The target is a bacterial type II toxin-antitoxin system toxin of the RelE/ParE family.

Target sequence: MNRRRVVFSPEAQADLLDLYEWIADAASPETAMAYIARVEQFISGFEIGAERGGRRDDVRPGLRTIGFERRLTIAFVVGEDVTILRVFYGGRNWEGALGSH

Starting nanobody, numbered sequentially along the chain: QVQLVESGGGLVQAGDSLRLACAASGITDSIFTMGWFRQAPGKEREYIARILWIDGSTYYADSVKGRYTISRDNAKNTAYLQMNSLKPEDTANYYCAASILWLGSDTEENFFYWGQGTQVTVSS

Co-folded model of the target and the binder:
Amino acid sequence: MNRRRVVFSPEAQADLLDLYEWIADAASPETAMAYIARVEQFISGFEIGAERGGRRDDVRPGLRTIGFERRLTIAFVVGEDVTILRVFYGGRNWEGALGSH
Amino acid sequence: QVQLVESGGGLVQAGDSLRLACAASGITDSIFTMGWFRQAPGKEREYIARILWIDGSTYYADSVKGRYTISRDNAKNTAYLQMNSLKPEDTANYYCAASILWLGSDTEENFFYWGQGTQVTVSS
Repeated sequence: MNRRRVVFSPEAQADLLDLYEWIADAASPETAMAYIARVEQFISGFEIGAERGGRRDDVRPGLRTIGFERRLTIAFVVGEDVTILRVFYGGRNWEGALGSH
Repeated sequence: QVQLVESGGGLVQAGDSLRLACAASGITDSIFTMGWFRQAPGKEREYIARILWIDGSTYYADSVKGRYTISRDNAKNTAYLQMNSLKPEDTANYYCAASILWLGSDTEENFFYWGQGTQVTVSS
């Protein structure tokens, strides 16, 4: 079984905290916690079979993206570890945020 | 914003026990995991243990398994590390850490909040 460590960048952790706070404000802390848990469960699967999603080397070398429940775009790279770079909500312009420049 | 404050460090003899505490304050309802790391002089920071806040599940590094116990007191937003049968090689600065990741990880990069550390010195 080819297992990789999943690492969240500081920016990805801040994205999740922002998402938690936004949902907690809009609905409840319990709803926010449940949603973040589902996002985290989904991402934990990257430990096995991390080479998934769409390749976007045109935006940044090695970049992959995958959607979650049509609400989030998870941006990541696969190397010795799986590194979660960002978790973008909705229609945010993630391509500009991750440009290789 | 979360602040973590460690306490309970000190100088002890080999074979002794010591209990560390980590009190969390601020906006703590976003914390899903609390954990402990340590750093001996000249070495990289080492994962020790973590506890998931939501269900109380505990996980330990092999180096301390059977000797250390992590626990929590949700009413005080405090995690504890009970360290038994201490050895000179346990001498280190011990750091409390917290994460919004409820599935948890033994990777220090996945912990967003960190305390200042408390020194544990075990003499032979």

All structures and binding effects here are computed, and it would take experiments to confirm them.

We begin with the nanobody substitution L101G, in CDR3, and the predicted effect is negative. The leucine rests against target F8 and E40. Glycine has no side chain to fill that space, which may be why the variant cannot be placed reliably.

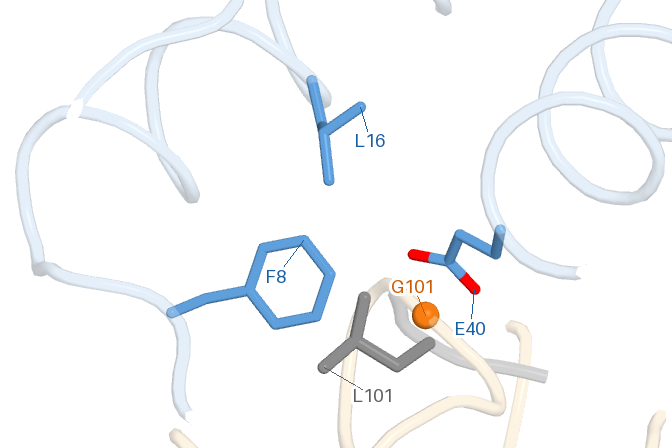
L101G near target F8, L16 and E40, with the old side chain gray, the new residue orange and the target blue. Each close-up shows one of several predicted models, with close polar atoms joined by dashes; the text goes by what most predictions agree on, which may be fewer bonds.

With L101R/F112Q, both in CDR3, predicted affinity is lower, and the binding mode is uncertain. Arginine brings a charge where leucine met target F8, while glutamine removes the ring that lay against target Q13. Either could be responsible.

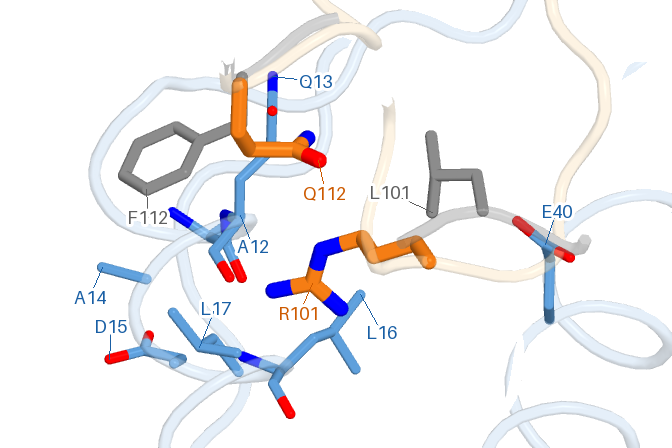
L101R/F112Q laid onto the earlier pose, near target Q13, L16, L17 and E40.

F32S/L101F is predicted to destabilize the complex. In CDR1, serine gives up the ring that touched target Y20 and M33, while binder position 101 stays hydrophobic but grows. No dependable structure emerges, so lost packing and crowding are only possibilities.

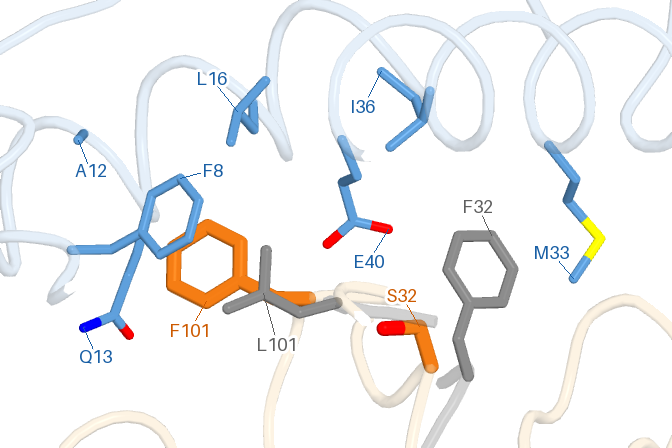
F32S/L101F with target F8, L16, M33, I36 and E40.

D29G, in CDR1, leaves predicted affinity about the same. This residue hydrogen-bonds to target Y20 through its backbone, which glycine can also do. Binder E109 gains a salt bridge to target R5, and binder F112 reaches target P10, without a net benefit. The starting nanobody remains the running best.

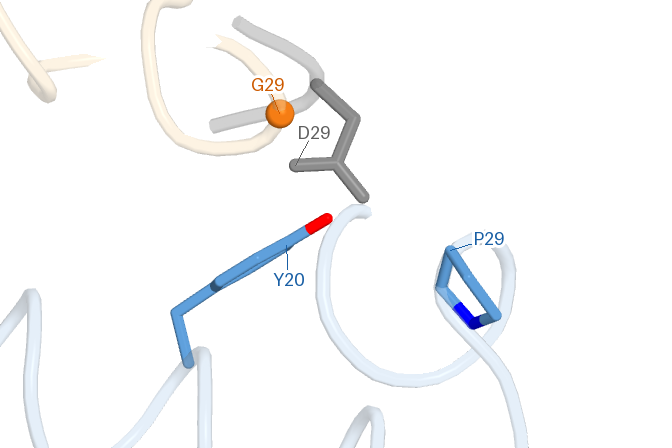
D29G beside target Y20 and P29.

Back in CDR3, with N110H/F112I, the modelled interface deteriorates. Binder N110 hydrogen-bonds to the backbone of target V6 and F8, on a strand, and touches V7. Histidine may not reproduce that geometry, and isoleucine replaces the ring beside target Q13, but the new contacts are unresolved.

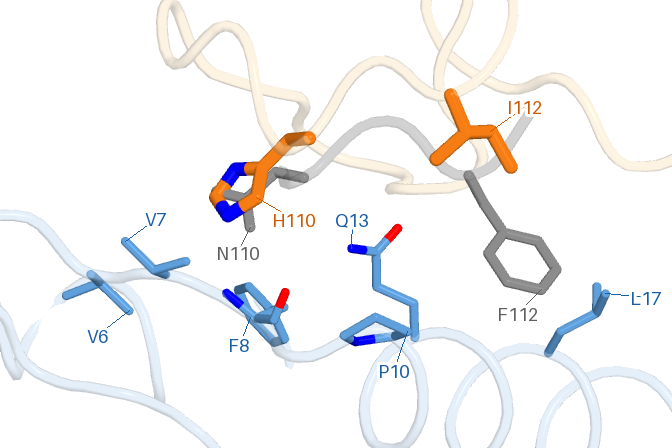
N110H/F112I with target V6, V7, F8 and Q13.

The CDR3 pair N110L/Y113K has a negative predicted effect and yields no trustworthy pose. Leucine's side chain cannot make asparagine's hydrogen bonds to the target strand. Binder Y113 only grazes target L17, although a charge there could also contribute.

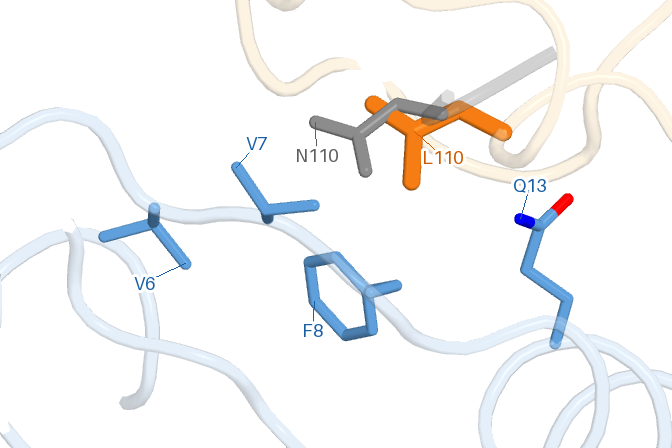
N110L beside target V6, V7, F8 and Q13.

For L101Y/L103M, predicted affinity is lower. These CDR3 leucines together cover target F8, E40 and Q41, and where their replacements would sit is unclear. Every variant that changes L101 has lost ground, suggesting that leucine fits well, though only glycine was tested alone.

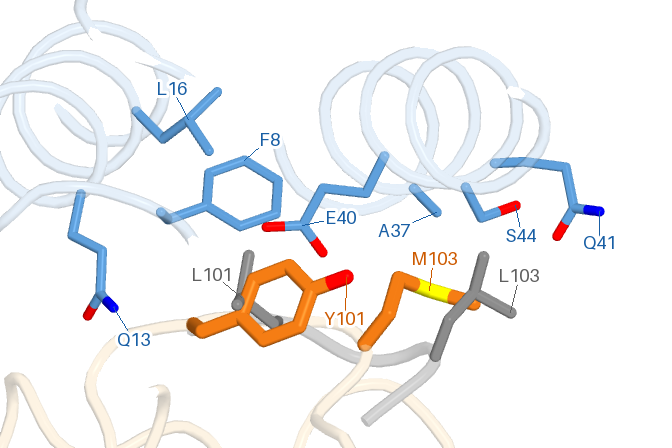
L101Y/L103M near target F8, E40, Q41 and S44.

E109M, in CDR3, is predicted to be roughly neutral. Methionine keeps both the packing against target V7 and the backbone hydrogen bond to target Q13, neither of which needs a charge. We stay with the starting sequence.

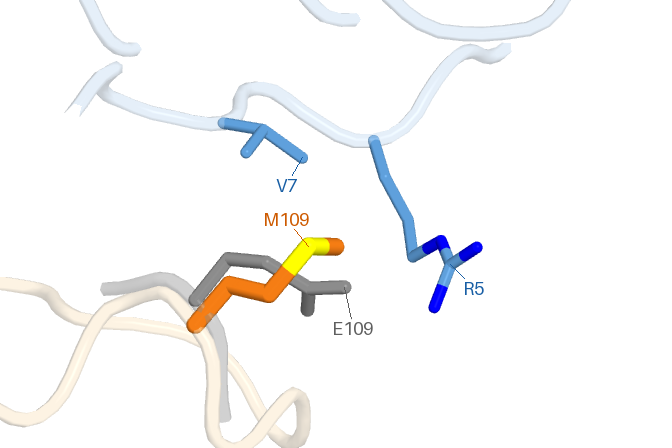
E109M next to target R5 and V7.

Now take W102M, in CDR3: predicted affinity is much higher. Tryptophan lies against target A37 and E40. Methionine keeps those contacts and the backbone hydrogen bond to E40, and also reaches target Y20, M33 and I36. A slender, flexible chain probably settles into this largely hydrophobic helical surface better than a rigid double ring. Nearby, binder I100 shifts from target L16 to Q13, and binder S30 picks up target L17. This variant becomes the running best.

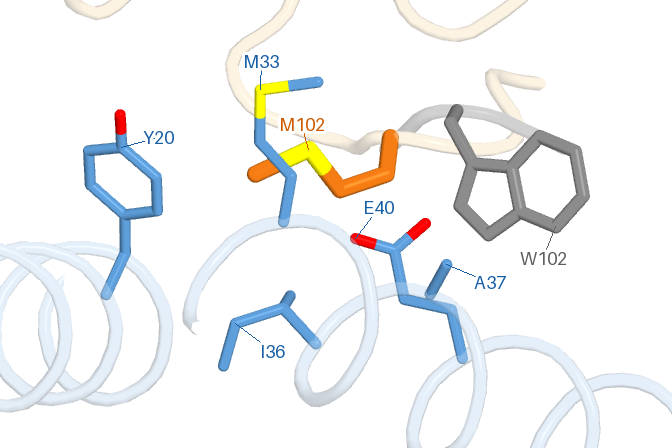
W102M among target Y20, M33, I36, A37 and E40.

On that background, L52I/I100L is predicted to destabilize the complex greatly. Binder position 52, in CDR2, has no lasting target contact either way, and position 100, in CDR3, still meets target Q13. Yet binder F32 loses its packing against target M33, as does binder M102 against target E40. Altered side-chain branching may be displacing neighbouring residues.

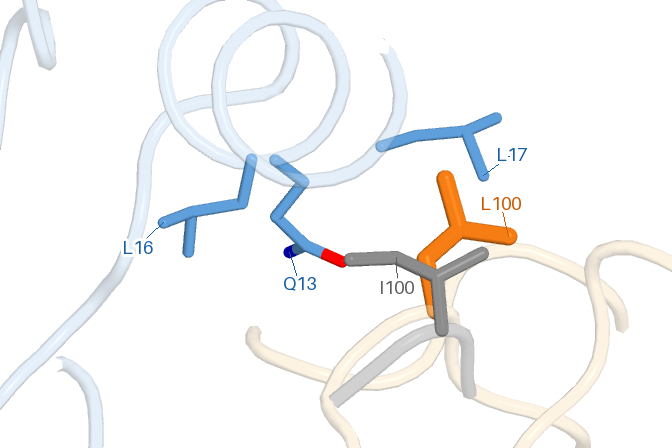
I100L with target Q13, L16 and L17.

S30F, in CDR1, makes little difference to predicted affinity. The ring keeps serine's contact with target L17 and adds target E21, but touching more surface is not automatically a gain. The substitution is not carried forward.

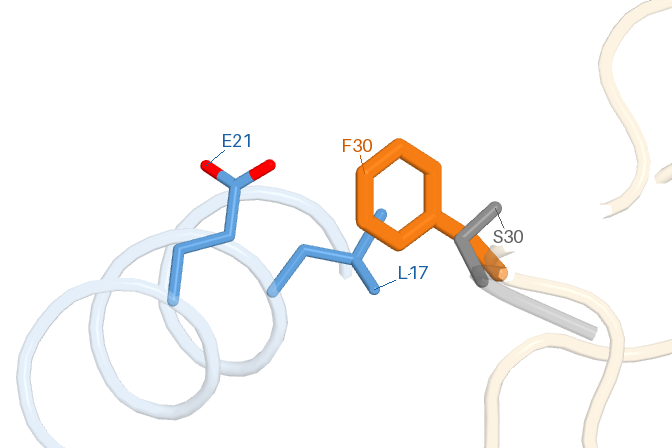
S30F beside target L17 and E21.

With W53R/G104L, the modelled interface improves. In CDR3, glycine only brushes target E40, whereas leucine packs against target V6, F8, E40, S44 and E47 and forms a backbone hydrogen bond to E40. It plausibly fills vacant space between strand and helix. The arginine, in CDR2, just skims target M33, where tryptophan had no steady contact, but we cannot separate the two effects. Meanwhile, binder D29 and S30 engage target Y20, and a few other contacts lapse. Both substitutions join W102M in the running best.

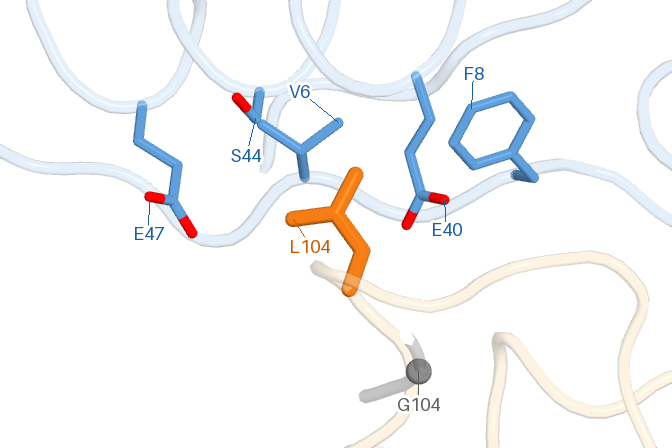
G104L with target V6, F8, E40, S44 and E47, the old binder laid onto the new pose.

Next comes D29A, and its predicted effect is negative. Aspartate packs against target Y20 and hydrogen-bonds to it through the backbone; alanine holds neither contact. Binder S30 also leaves Y20 and binder F32 leaves target M33, though binder I31 and R53 move in. Since glycine was tolerated in the starting nanobody, loop shape or the changed background may matter more than charge.

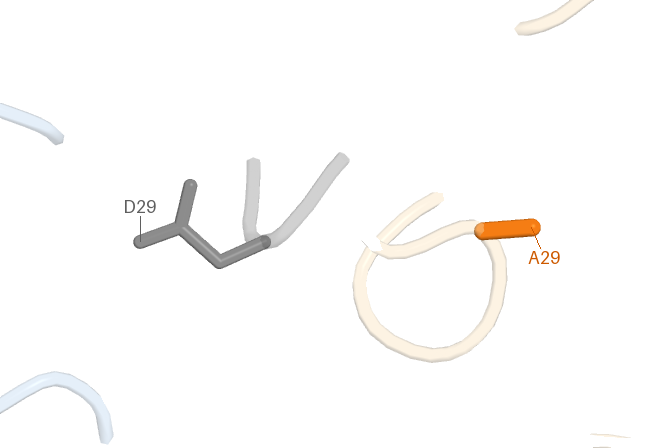
D29A, with the old binder laid onto the new pose and no target residue close enough to draw.

Predicted affinity is much lower for R53F/F111S, in CDR2 and CDR3. The original residues make only glancing contact with target M33 and Q13, respectively, and the variant has no reliable placement. The contacts do not explain a loss this large.

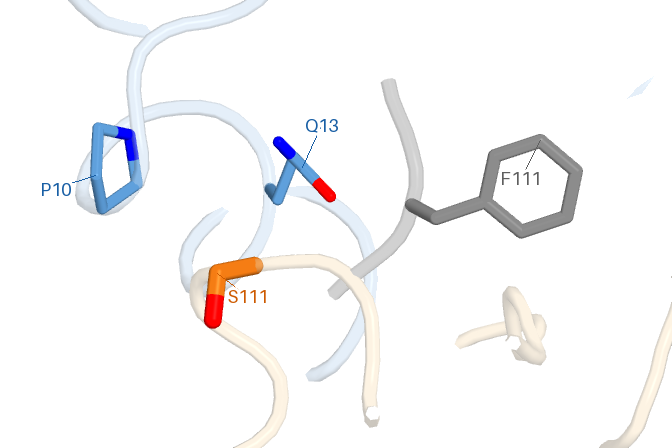
F111S laid onto the earlier pose, near target P10 and Q13.

With M102P/D106T, both in CDR3, the modelled interface deteriorates sharply. Proline packs against target A37 and E40, but methionine's backbone hydrogen bond to E40 is gone. Proline lacks an amide hydrogen and restricts the backbone, which offers a likely explanation. Binder position 106 has no steady target contact before or after, though neighbouring T107 loses its hydrogen bond to target R5.

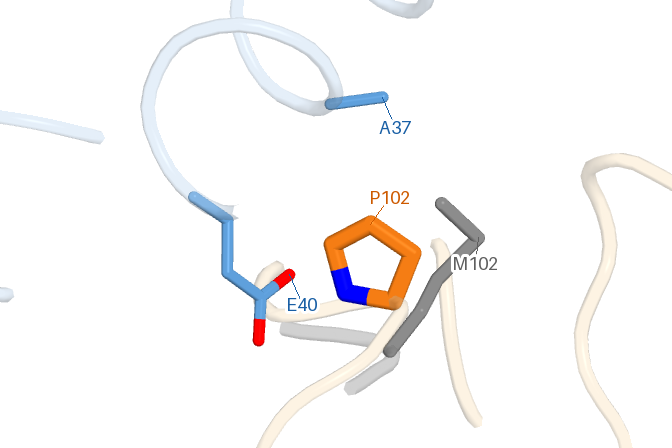
M102P against target A37 and E40.

D106T/T107I is predicted to stabilize the complex. Isoleucine gives up threonine's hydrogen bond to target R5 but still packs there, perhaps favouring the hydrocarbon stretch of the arginine. Binder T106 makes no steady target contact. Elsewhere, binder I54 gains target M33, while binder N110 stops packing against target V7. These small shifts do not clearly explain the gain or assign it to one substitution. The pair enters the running best.

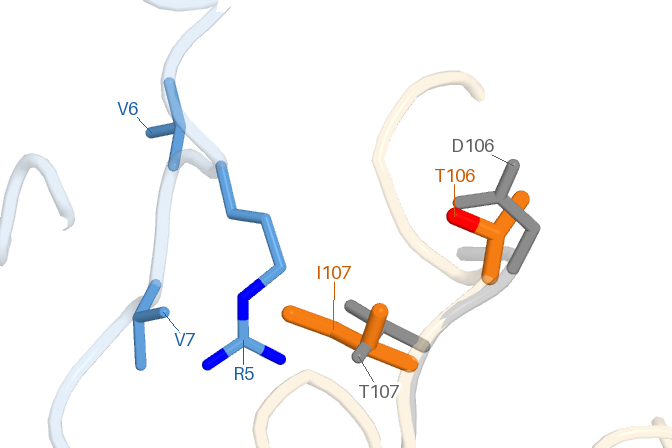
D106T/T107I near target R5, V6 and V7.

I100L, now on its own, gives lower predicted affinity. Leucine retains isoleucine's contacts with target L16, L17 and I36 and even adds Y20. However, binder F112 loses target P10 and its backbone hydrogen bond to target Q13, and binder Y113 loses target L17. As with L52I/I100L, the losses appear elsewhere, suggesting that isoleucine's shape helps position the surrounding loops.

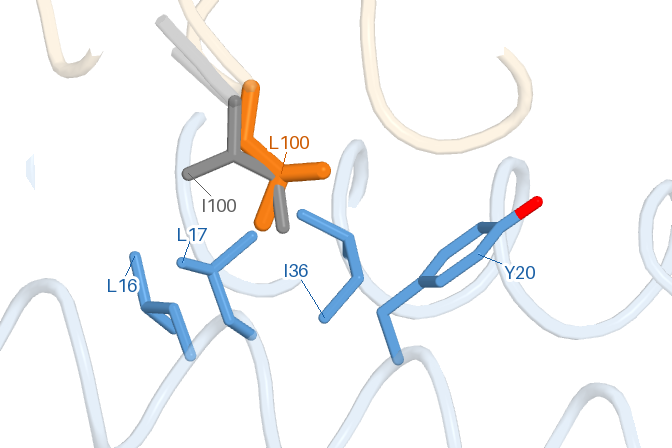
I100L among target L16, L17, Y20 and I36.

For I100Y/I107L, the predicted effect is strongly negative. Tyrosine keeps only target L17 of isoleucine's partners, and binder D29 and S30 come away from target Y20. The ring may be too bulky for this site. Leucine at binder position 107 still meets target R5, though it could share in the loss.

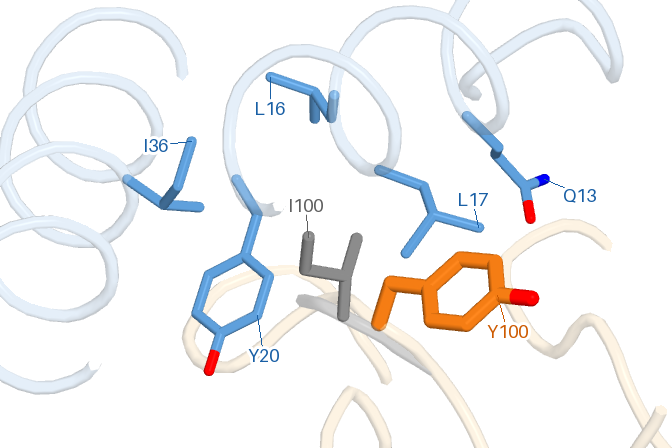
I100Y with target Q13, L16, L17, Y20 and I36.

The best design overall is therefore W53R/W102M/G104L/D106T/T107I, with a confidently modelled interface and much higher predicted affinity than the starting nanobody.

Its sequence: QVQLVESGGGLVQAGDSLRLACAASGITDSIFTMGWFRQAPGKEREYIARILRIDGSTYYADSVKGRYTISRDNAKNTAYLQMNSLKPEDTANYYCAASILMLLSTIEENFFYWGQGTQVTVSS

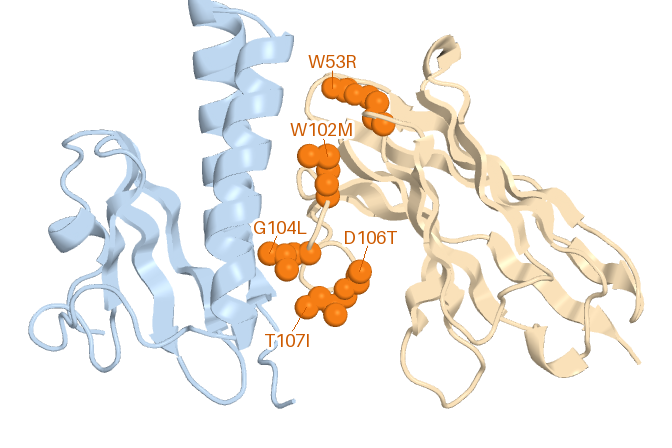
The final complex, with the target pale blue, the binder pale orange and side chains that differ from the start as orange spheres.

So what does this target want from a binder? The predictions favor a run of hydrophobic, non-aromatic side chains in CDR3: I100 against target L16, L17 and I36, L101 against target F8, a flexible M102 over target A37, L103 by target Q41, and L104 between strand and helix. The backbone of binder residues 102 to 104 should stay available to hydrogen-bond with target E40.

Around that core, they favor keeping binder N110 for the target strand's backbone, aromatic F32 and F112 against the helices, and a CDR1 shape that reaches target Y20, with binder I107 beside target R5. Much of that evidence comes from paired substitutions. They disfavor glycine at binder position 101, alanine at 29 and even the conservative leucine at 100. Variants carrying proline at 102, aromatic rings at 100 or 101, or arginine at 101 are also predicted to bind less well.